# Substitutions in a nanobody against an actinomycete carrier domain

The starting design is a nanobody that sits across the helices of a carrier domain-containing protein from Actinomycetes.

Target sequence: MSDRKTQADIEDDLRKVIAEIFPHQQVELTSATPLFNGGLSLNSTQMIELTLAFETFYDIELEPELLTTENFATLGSLSELLEELLDDEVSPV

Starting nanobody: EVQLVESGGGLVQAGGSLRLSCVASGITEGLKGMAWYRQPPGNERDWVATIRRSREVYADSVKGRFTVSRDNAKNTLYLQMNSLEPEDTATYYCWDLKRLIWGQGTLVTVSS

In silico complex, binder last:
């Protein structure tokens, strides 16, 4: 039985983390929900806050090169990145 | 059962300093990532600082004035607050990011 988290599992984890650190946000968080250009509308400080939170939650450390607008565009894109990073076979070519 | 207890809050004049402590009990594996938050009276809770491994990151409003640190042997998180301003008046909470657990808070009041 696989214990790997799927993208959907990671989106659920991130919803919990977001609810803890941004408890007054009432935006529905779907895969398509933007994180900083609309949707959640996080500013740069809040993006740092969220990044540190999920790095700790998963015990990972994102390389600075991965902190891109593409990876952080939506809940879905961030969750997809995290799914790749949590996989045993994460190795850039 | 893991519990976080903050201490060190109090009344201080503007320009003064305080050191807050957050002691974690019931932990068998040491502190992971920890953060300080604060809630000003009548306002929402604001992020202050996070410490994880060897990284310390601060909100812009406290950079250069506050320093977060920890002592894993004592399972204790610290916040050194210097050059305090009345706007720093808040209840300060520690937060265990891995376990999603909050402390009960310690009140800091900065008088002008």
């Amino acid at each position: 039985m696989s214990d790997r988290k799927t993208q959907a599992d990671i989106e659920d984890d991130l919803r919990k983390v977001i609810a803890e650190i941004f408890p007054h946000q009432q935006v529905e968080l779907t895969s398509a929900t933007p994180l900083f250009n609309g949707g959640l509308s996080l500013n740069s400080t809040q993006m740092i806050e969220l990044t540190l939170a999920f790095e700790t939650f998963y015990d990972i450390e994102l390389e600075p090169e991965l902190l891109t607008t593409e990876n952080f565009a939506t809940l879905g894109s961030l969750s997809e990145l995290l799914e790749e990073l949590l996989d045993d076979e994460v190795s850039p070519v | 059962e893991v519990q976080l207890v903050e201490s060190g809050g109090g009344l201080v004049q503007a320009g003064g300093s305080l050191r807050l402590s957050c002691v974690a009990s019931g932990i068998t594996e040491g502190l992971k990532g920890m953060a300080w938050y604060r809630q000003p009276p009548g306002n929402e809770r604001d992020w202050v600082a996070t410490i994880r491994r060897s990284r310390e990151v601060y909100a812009d409003s406290v950079k250069g004035r506050f320093t977060v640190s920890r002592d894993n042997a004592k399972n204790t998180l610290y916040l050194q607050m210097n050059s305090l301003e009345p706007e720093d008046t808040a209840t300060y909470y520690c937060w265990d990011l891995k376990r999603l657990i909050w402390g009960q808070g310690t009140l800091v009041t900065v008088s002008s």

Every structure and binding effect described here comes from computation rather than measurement. Residues are numbered sequentially along each chain, without an antibody numbering scheme.

The binder's framework residues Y37 and W47 lie against target E49, with Y37 also reaching I21 and W47 reaching L52. CDR2 presents three arginines, R52, R53 and R55, to the target's acidic E55, D59 and E61. From CDR3, W95, L97 and L100 cover target E20, I21, A53, T56 and F57.

Each mutant is made from and compared with the template, meaning the best design so far.

## 1. V57A

Binder V57, in CDR2, rests against target L52. If I had to sum up the prediction for V57A in a word, it'd be "worse". The mutant cannot be placed reliably on the target, so its contacts are unknown. Alanine is probably too short to cover the leucine.

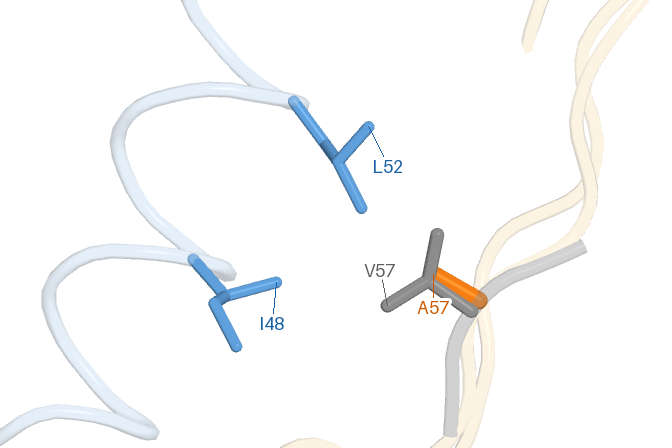
V57A near target I48 and L52, with the old side chain gray, the new one orange and target residues blue. Here and below, any dashes link polar atoms that lie close in one sampled model; the description keeps to bonds found in a majority of the models.

## 2. R52T

Binder R52, in CDR2, forms a salt bridge with target D59 and hydrogen bonds to T56 and the backbones of E55 and I60. Introduced into this binder, R52T is a large improvement for predicted binding, and the mutant becomes the template.

Threonine only grazes target L52 and T56. Binder S54 gains a hydrogen bond to target E61, while R55 loses its bridge to it and Y37 stops packing on target E49. These contacts hardly explain the gain, though a shorter side chain may let this particular loop settle better.

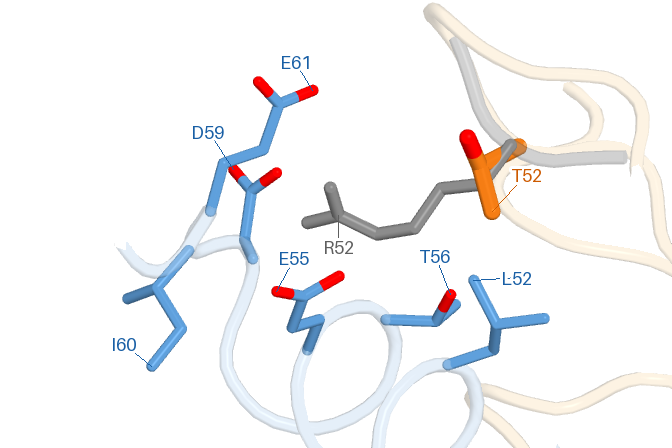
R52T with target L52, E55, T56, D59, I60 and E61.

## 3. S54R

Binder S54, in CDR2, now hydrogen-bonds to target E61. The S54R variant is predicted to be less able to bind the target. Arginine does form a salt bridge with E61, but an exposed ion pair may not repay the cost of immobilizing a long side chain.

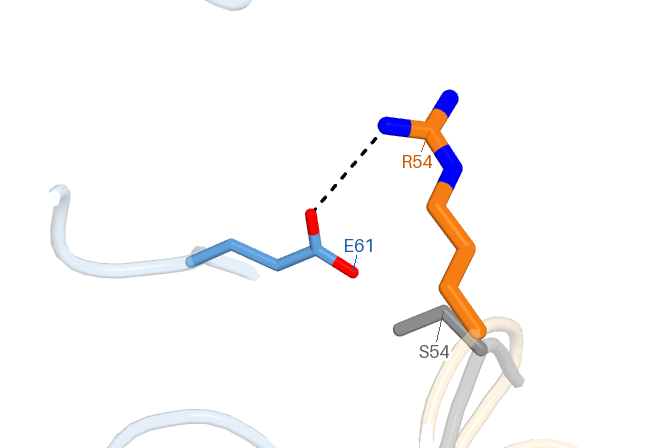
S54R beside target E61.

## 4. T50K

Binder T50, in CDR2, leans on target L52. As a result of T50K, much predicted affinity is lost. No dependable pose emerges. The likely problem is that lysine brings a charge to a nonpolar surface, where shedding its water is costly.

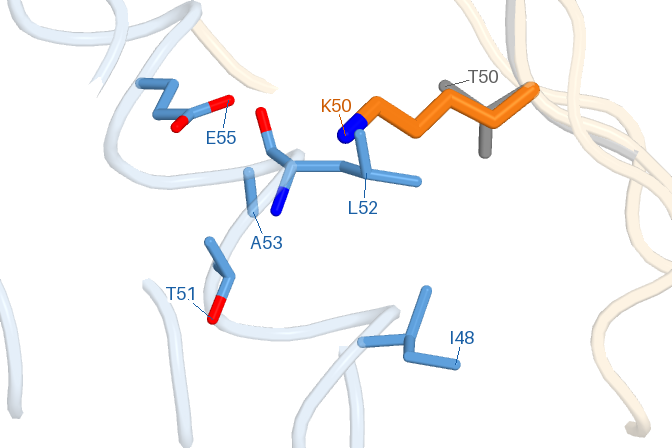
T50K laid onto the template's pose, with target I48, T51, L52, A53 and E55.

## 5. S54L

This substitution again replaces the serine that bonds to target E61. If the binder is edited by S54L, it is expected to bind less strongly. Leucine lies against the glutamate but cannot hydrogen-bond to it. Together with S54R, this suggests that a small polar residue suits the spot.

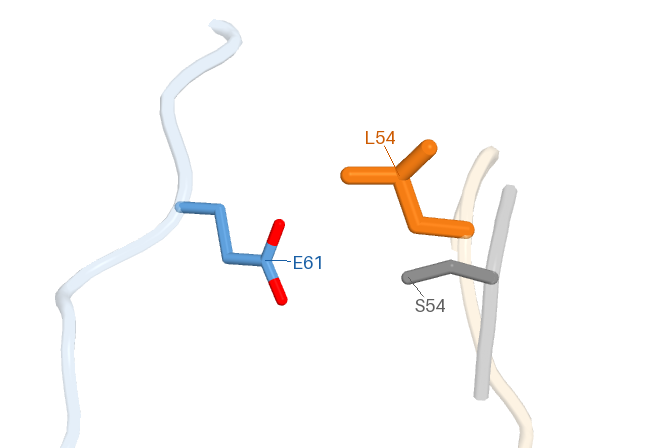
S54L beside target E61.

## 6. R55W

Binder R55, in CDR2, makes a salt bridge with target E55. Summed up briefly, the prediction for R55W is "much worse". Tryptophan finds no lasting contact with the target. The bridge is gone, and the rigid ring apparently cannot adapt to offer anything in its place.

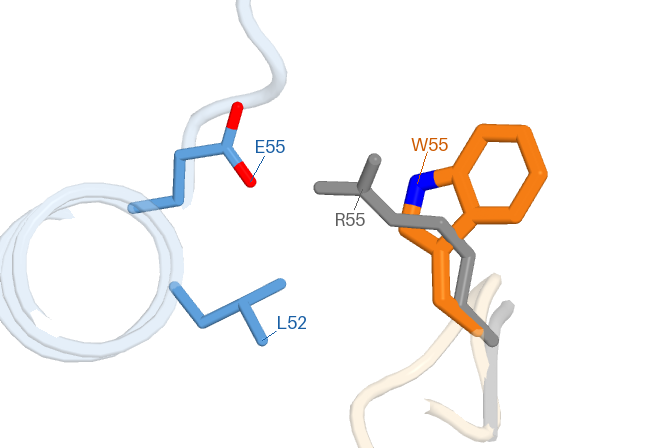
R55W near target L52 and E55.

## 7. L97P

Binder L97, in CDR3, packs against target A53 and T56. Introduced into the template, L97P is a large improvement in modelled binding, and this mutant takes over as template.

Proline keeps both contacts. Binder Y37 gains packing on target I21 and E49, and W47 on target L52, although K98 lets go of target F57. A compact nonpolar residue may allow the framework to seat more closely, and proline could also steady the loop.

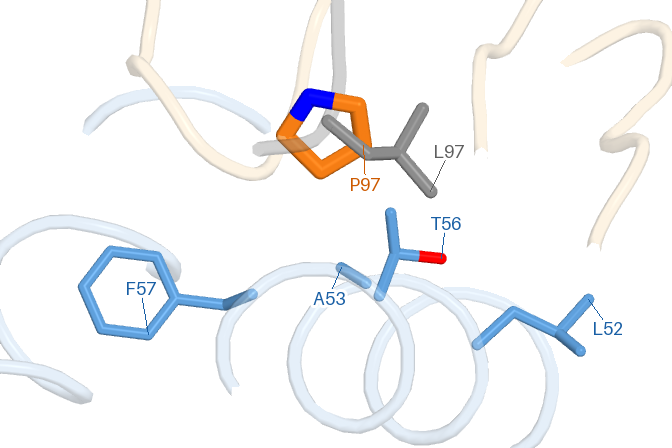
L97P with target L52, A53, T56 and F57.

## 8. G33K, R55L and L100M

In the binder, G33 of CDR1 just brushes target T56, R55 pairs with target E55, and L100 of CDR3 lies on target K16, V17, E20 and F57. The triple variant is predicted to be far less able to bind. It has no trustworthy pose. Crowding at position 33, the missing bridge or a poorer fit at 100 could each contribute, and we cannot separate them.

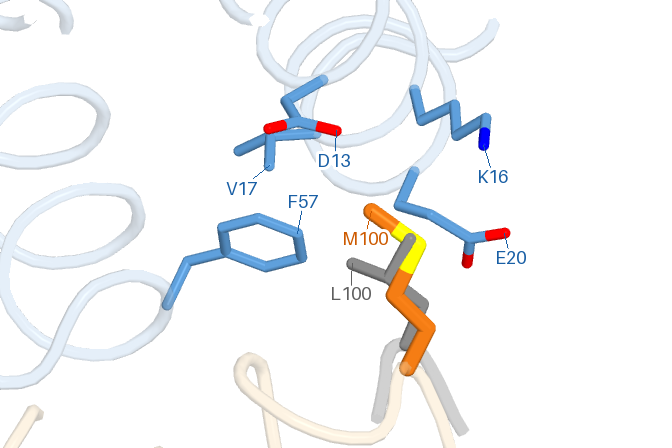
L100M, one of the three substitutions, with target D13, K16, V17, E20 and F57.

## 9. E29D, K32G and T52I

In the binder's CDR1, E29 has no stable partner and K32 forms a salt bridge with target D59. Binder T52 lightly touches target L52, T56 and E61. With these three substitutions, predicted affinity is neither gained nor lost, so the template stays.

Binder D29 and G32 make no steady contacts, while I52 packs on target E55 and T56. Binder R53 gains a hydrogen bond to the backbone of target D59, and S54 loses its bond to E61. Gains and losses may be cancelling.

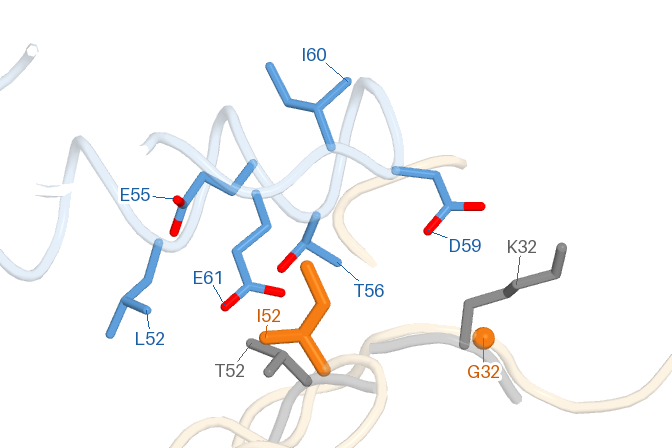
T52I and K32G with target L52, E55, T56, D59, I60 and E61.

## 10. R53A

Binder R53, in CDR2, also forms a salt bridge with target D59. Edited by R53A, the binder is expected to bind about as strongly, and the template is unchanged. Alanine makes no persistent contact, so the bridge seems to add little, perhaps because water competes for both charges.

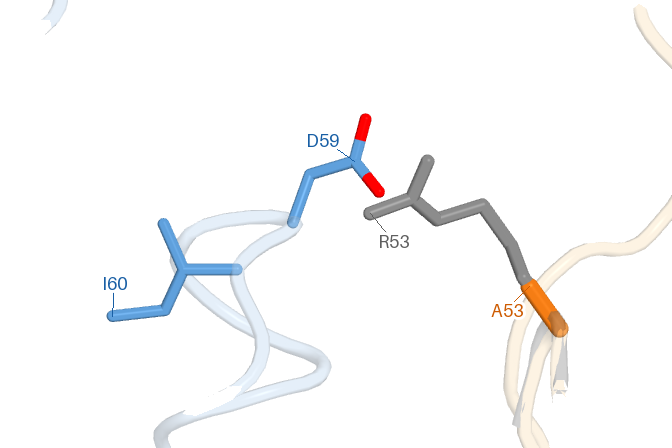
R53A near target D59 and I60.

## 11. P97T

Binder P97 sits on target A53 and T56. In a word, the prediction for P97T is "worse". Threonine packs on T56 and hydrogen-bonds to it, but the A53 contact disappears, and binder L100 loses target V17. A hydroxyl is probably a poor trade for nonpolar surface here.

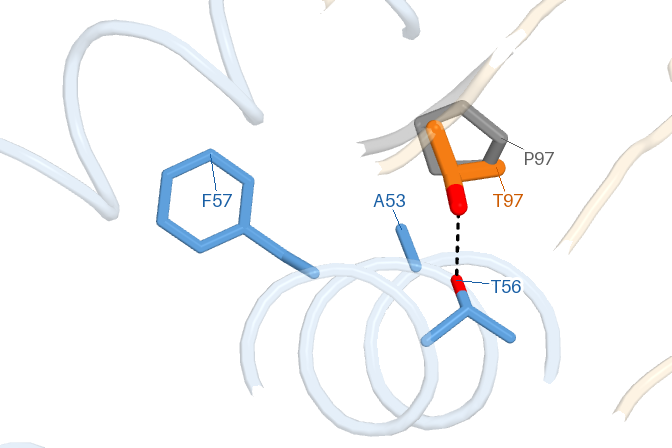
P97T with target A53, T56 and F57.

## 12. R53I

Here a branched hydrophobic residue replaces the arginine paired with target D59. Introduced into the template, R53I is a neutral change for predicted binding, and it is not carried forward. Like alanine, isoleucine has no steady target contact, which supports reading position 53 as tolerant.

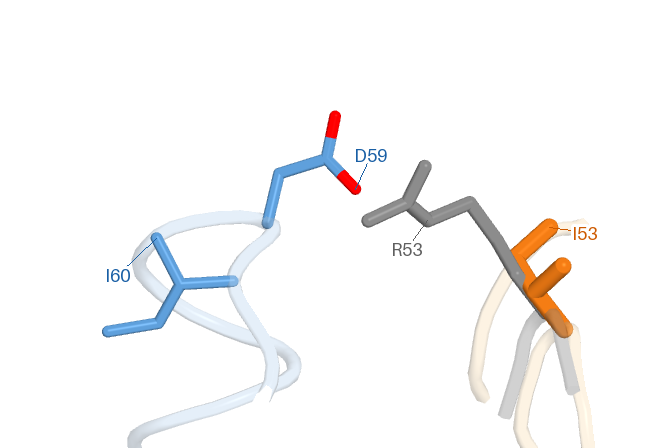
R53I near target D59 and I60.

## 13. W95V

Binder W95, in CDR3, spans target E20, I21 and A53. The W95V variant is predicted to leave the binder much less able to bind. Valine holds none of these contacts, and binder Y37 also loses target I21. The broad indole ring probably fills a space between the helices that valine leaves empty.

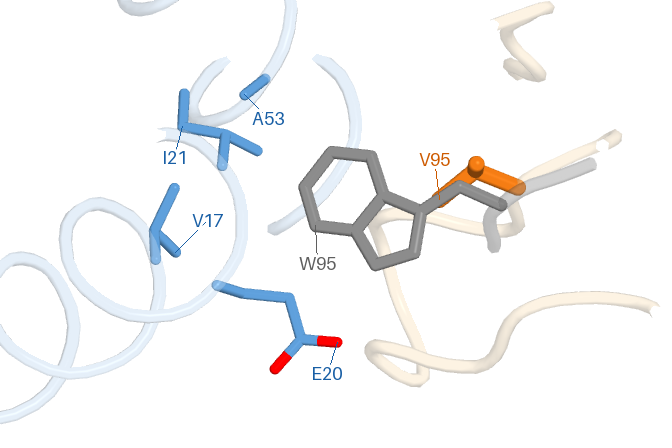
W95V with target V17, E20, I21 and A53.

## 14. R55K

This substitution alters the binder's salt-bridge partner for target E55. As a result of R55K, computed affinity is essentially unchanged, and the template keeps arginine. Lysine makes the same bridge. Unlike tryptophan, it retains both charge and flexibility, either of which could account for the tolerance.

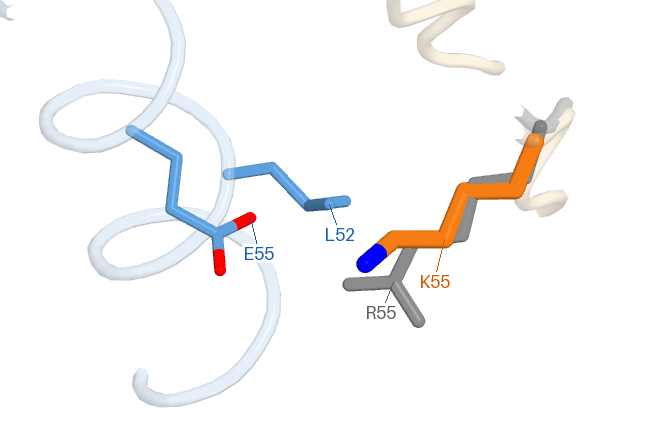
R55K near target L52 and E55.

## 15. L100F

Binder L100 nestles among target K16, V17, E20 and F57. If edited by L100F, the binder is expected to bind less strongly. Phenylalanine touches the same residues, so the contacts alone do not explain the decline. Its larger, flat ring may fit less comfortably.

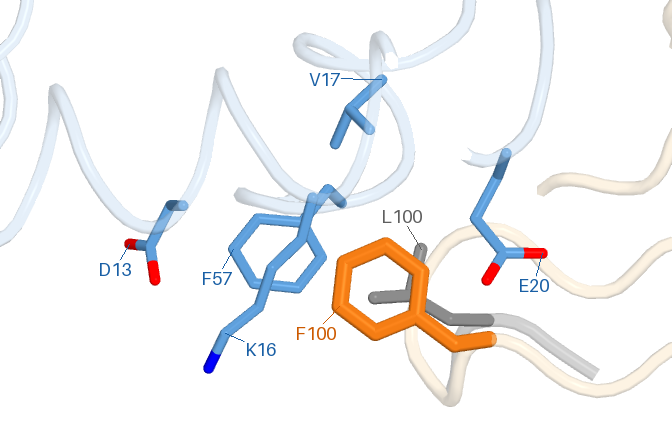
L100F with target D13, K16, V17, E20 and F57.

## 16. L100R

The same leucine, lying on target K16, V17, E20 and F57, now becomes arginine. I'd sum up the prediction for L100R as "far worse". Arginine loses target V17 and puts its positive charge near target K16. Repulsion and poorer nonpolar packing likely outweigh the hydrogen bonds gained elsewhere, from binder T52 to target E61 and W95 to target E20.

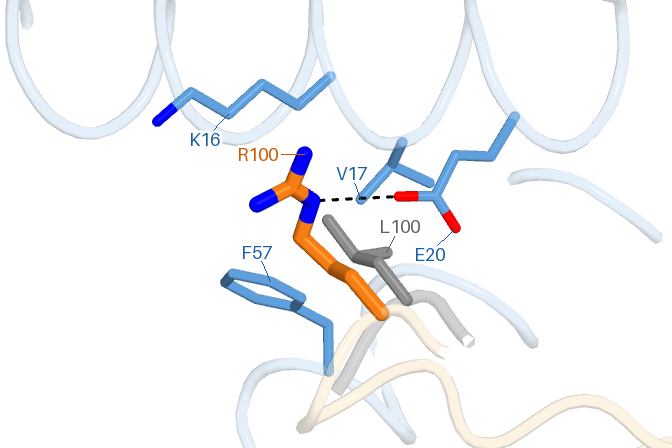
L100R with target K16, V17, E20 and F57.

## 17. T50V, S54Y and P97G

In the template, T50 contacts target L52, S54 bonds to target E61, and P97 covers target A53 and T56. Introduced together, these substitutions are a large setback for predicted binding.

Binder V50 keeps target L52, and Y54 lies along target D59, I60 and E61, but G97 only skims target T56 and F57. Binder Y37 loses both its packing on target I21 and its hydrogen bond to E49. Earlier mutants cast suspicion on positions 54 and 97, though neither substitution is isolated here.

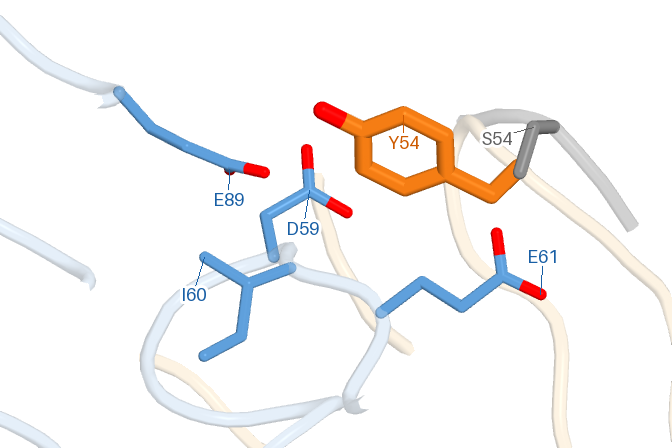
S54Y, with the old binder laid onto the new pose, near target D59, I60, E61 and E89.

## 18. T50F, R55M and P97V

Binder T50 touches target L52, R55 bridges to target E55, and P97 rests on target A53 and T56. This variant is predicted to be better able to bind, and it becomes the template.

Binder F50 spreads over target L52, A53 and T56, V97 packs on target T56 and F57, and M55 makes only glancing contacts. The bridges from binder positions 32 and 55 are lost, and like charges approach: binder D46 near target E49, and binder K98 near target K5. Broader nonpolar coverage plausibly outweighs these costs, but no single substitution can take the credit.

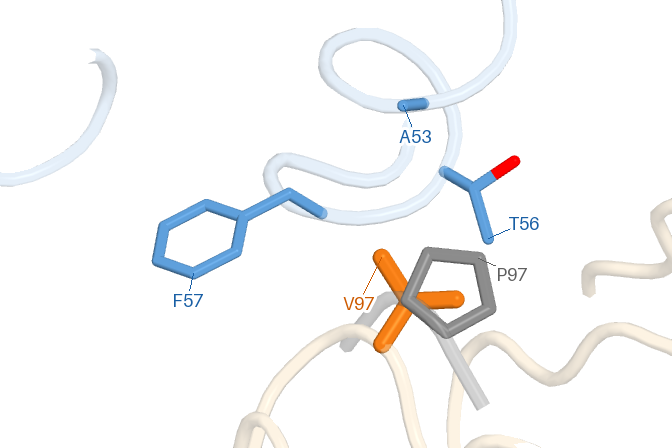
P97V, one of the three substitutions, with target A53, T56 and F57.

## 19. T52R

Binder T52 now packs on target T56, and T52R restores the original arginine. As a result, predicted affinity is neither gained nor lost, and threonine stays.

Arginine packs on target E55 and T56, forms a salt bridge with E55 and bonds to the backbone of I60. Removing it earlier gave a large predicted gain, so its effect seems to depend on its neighbors. One possibility is that, with R55 gone, it has target E55 to itself.

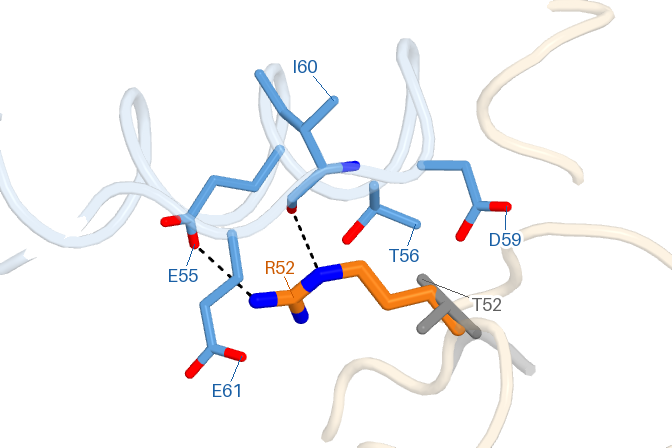
T52R with target E55, T56, D59, I60 and E61.

## The resulting design

The best design overall is mutant 18, which differs from the start by T50F, R52T, R55M and L97V. It is predicted to bind far better than the starting nanobody, and its modelled interface is a confident one.

Final sequence: EVQLVESGGGLVQAGGSLRLSCVASGITEGLKGMAWYRQPPGNERDWVAFITRSMEVYADSVKGRFTVSRDNAKNTLYLQMNSLEPEDTATYYCWDVKRLIWGQGTLVTVSS

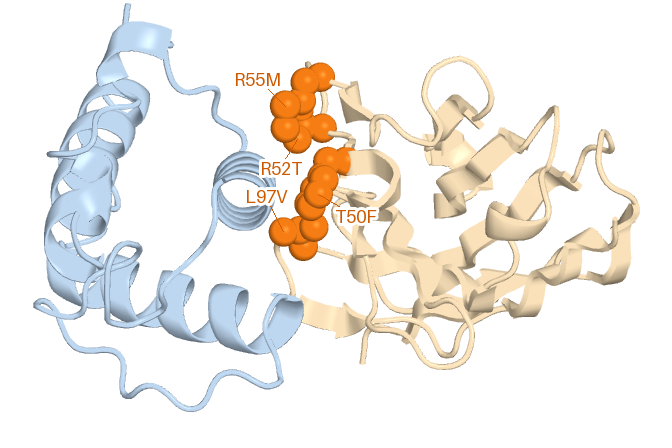
The whole final complex, with the target pale blue, the binder pale orange and side chains that differ from the start as orange spheres.

## What this target wants from a binder

The predictions favor well-fitted nonpolar coverage of the target's helices. Keep the large binder W95 over target E20, I21 and A53, and L100 against target K16, V17 and F57. Valine at binder 57 does better than alanine on target L52. Position 97 favors a compact nonpolar residue near target T56: proline on its own evidence, or valine alongside F50 and M55. Framework Y37, W47 and W102 hold target E49, L52 and E20 in the final model, though they were never substituted.

The target's acidic edge at E55, D59 and E61 offers little predicted reward for extra salt bridges. Binder 53 is tolerant, 54 favors small, polar serine, and 55 accepts flexible arginine or lysine, or methionine in the final combination. Threonine serves at 52, where the cost of arginine depends on context.

The predictions argue against lysine at binder 50, arginine or phenylalanine at 100, tryptophan at 55, threonine at 97, bulky residues at 54, and shrinking the side chains at 57 or 95.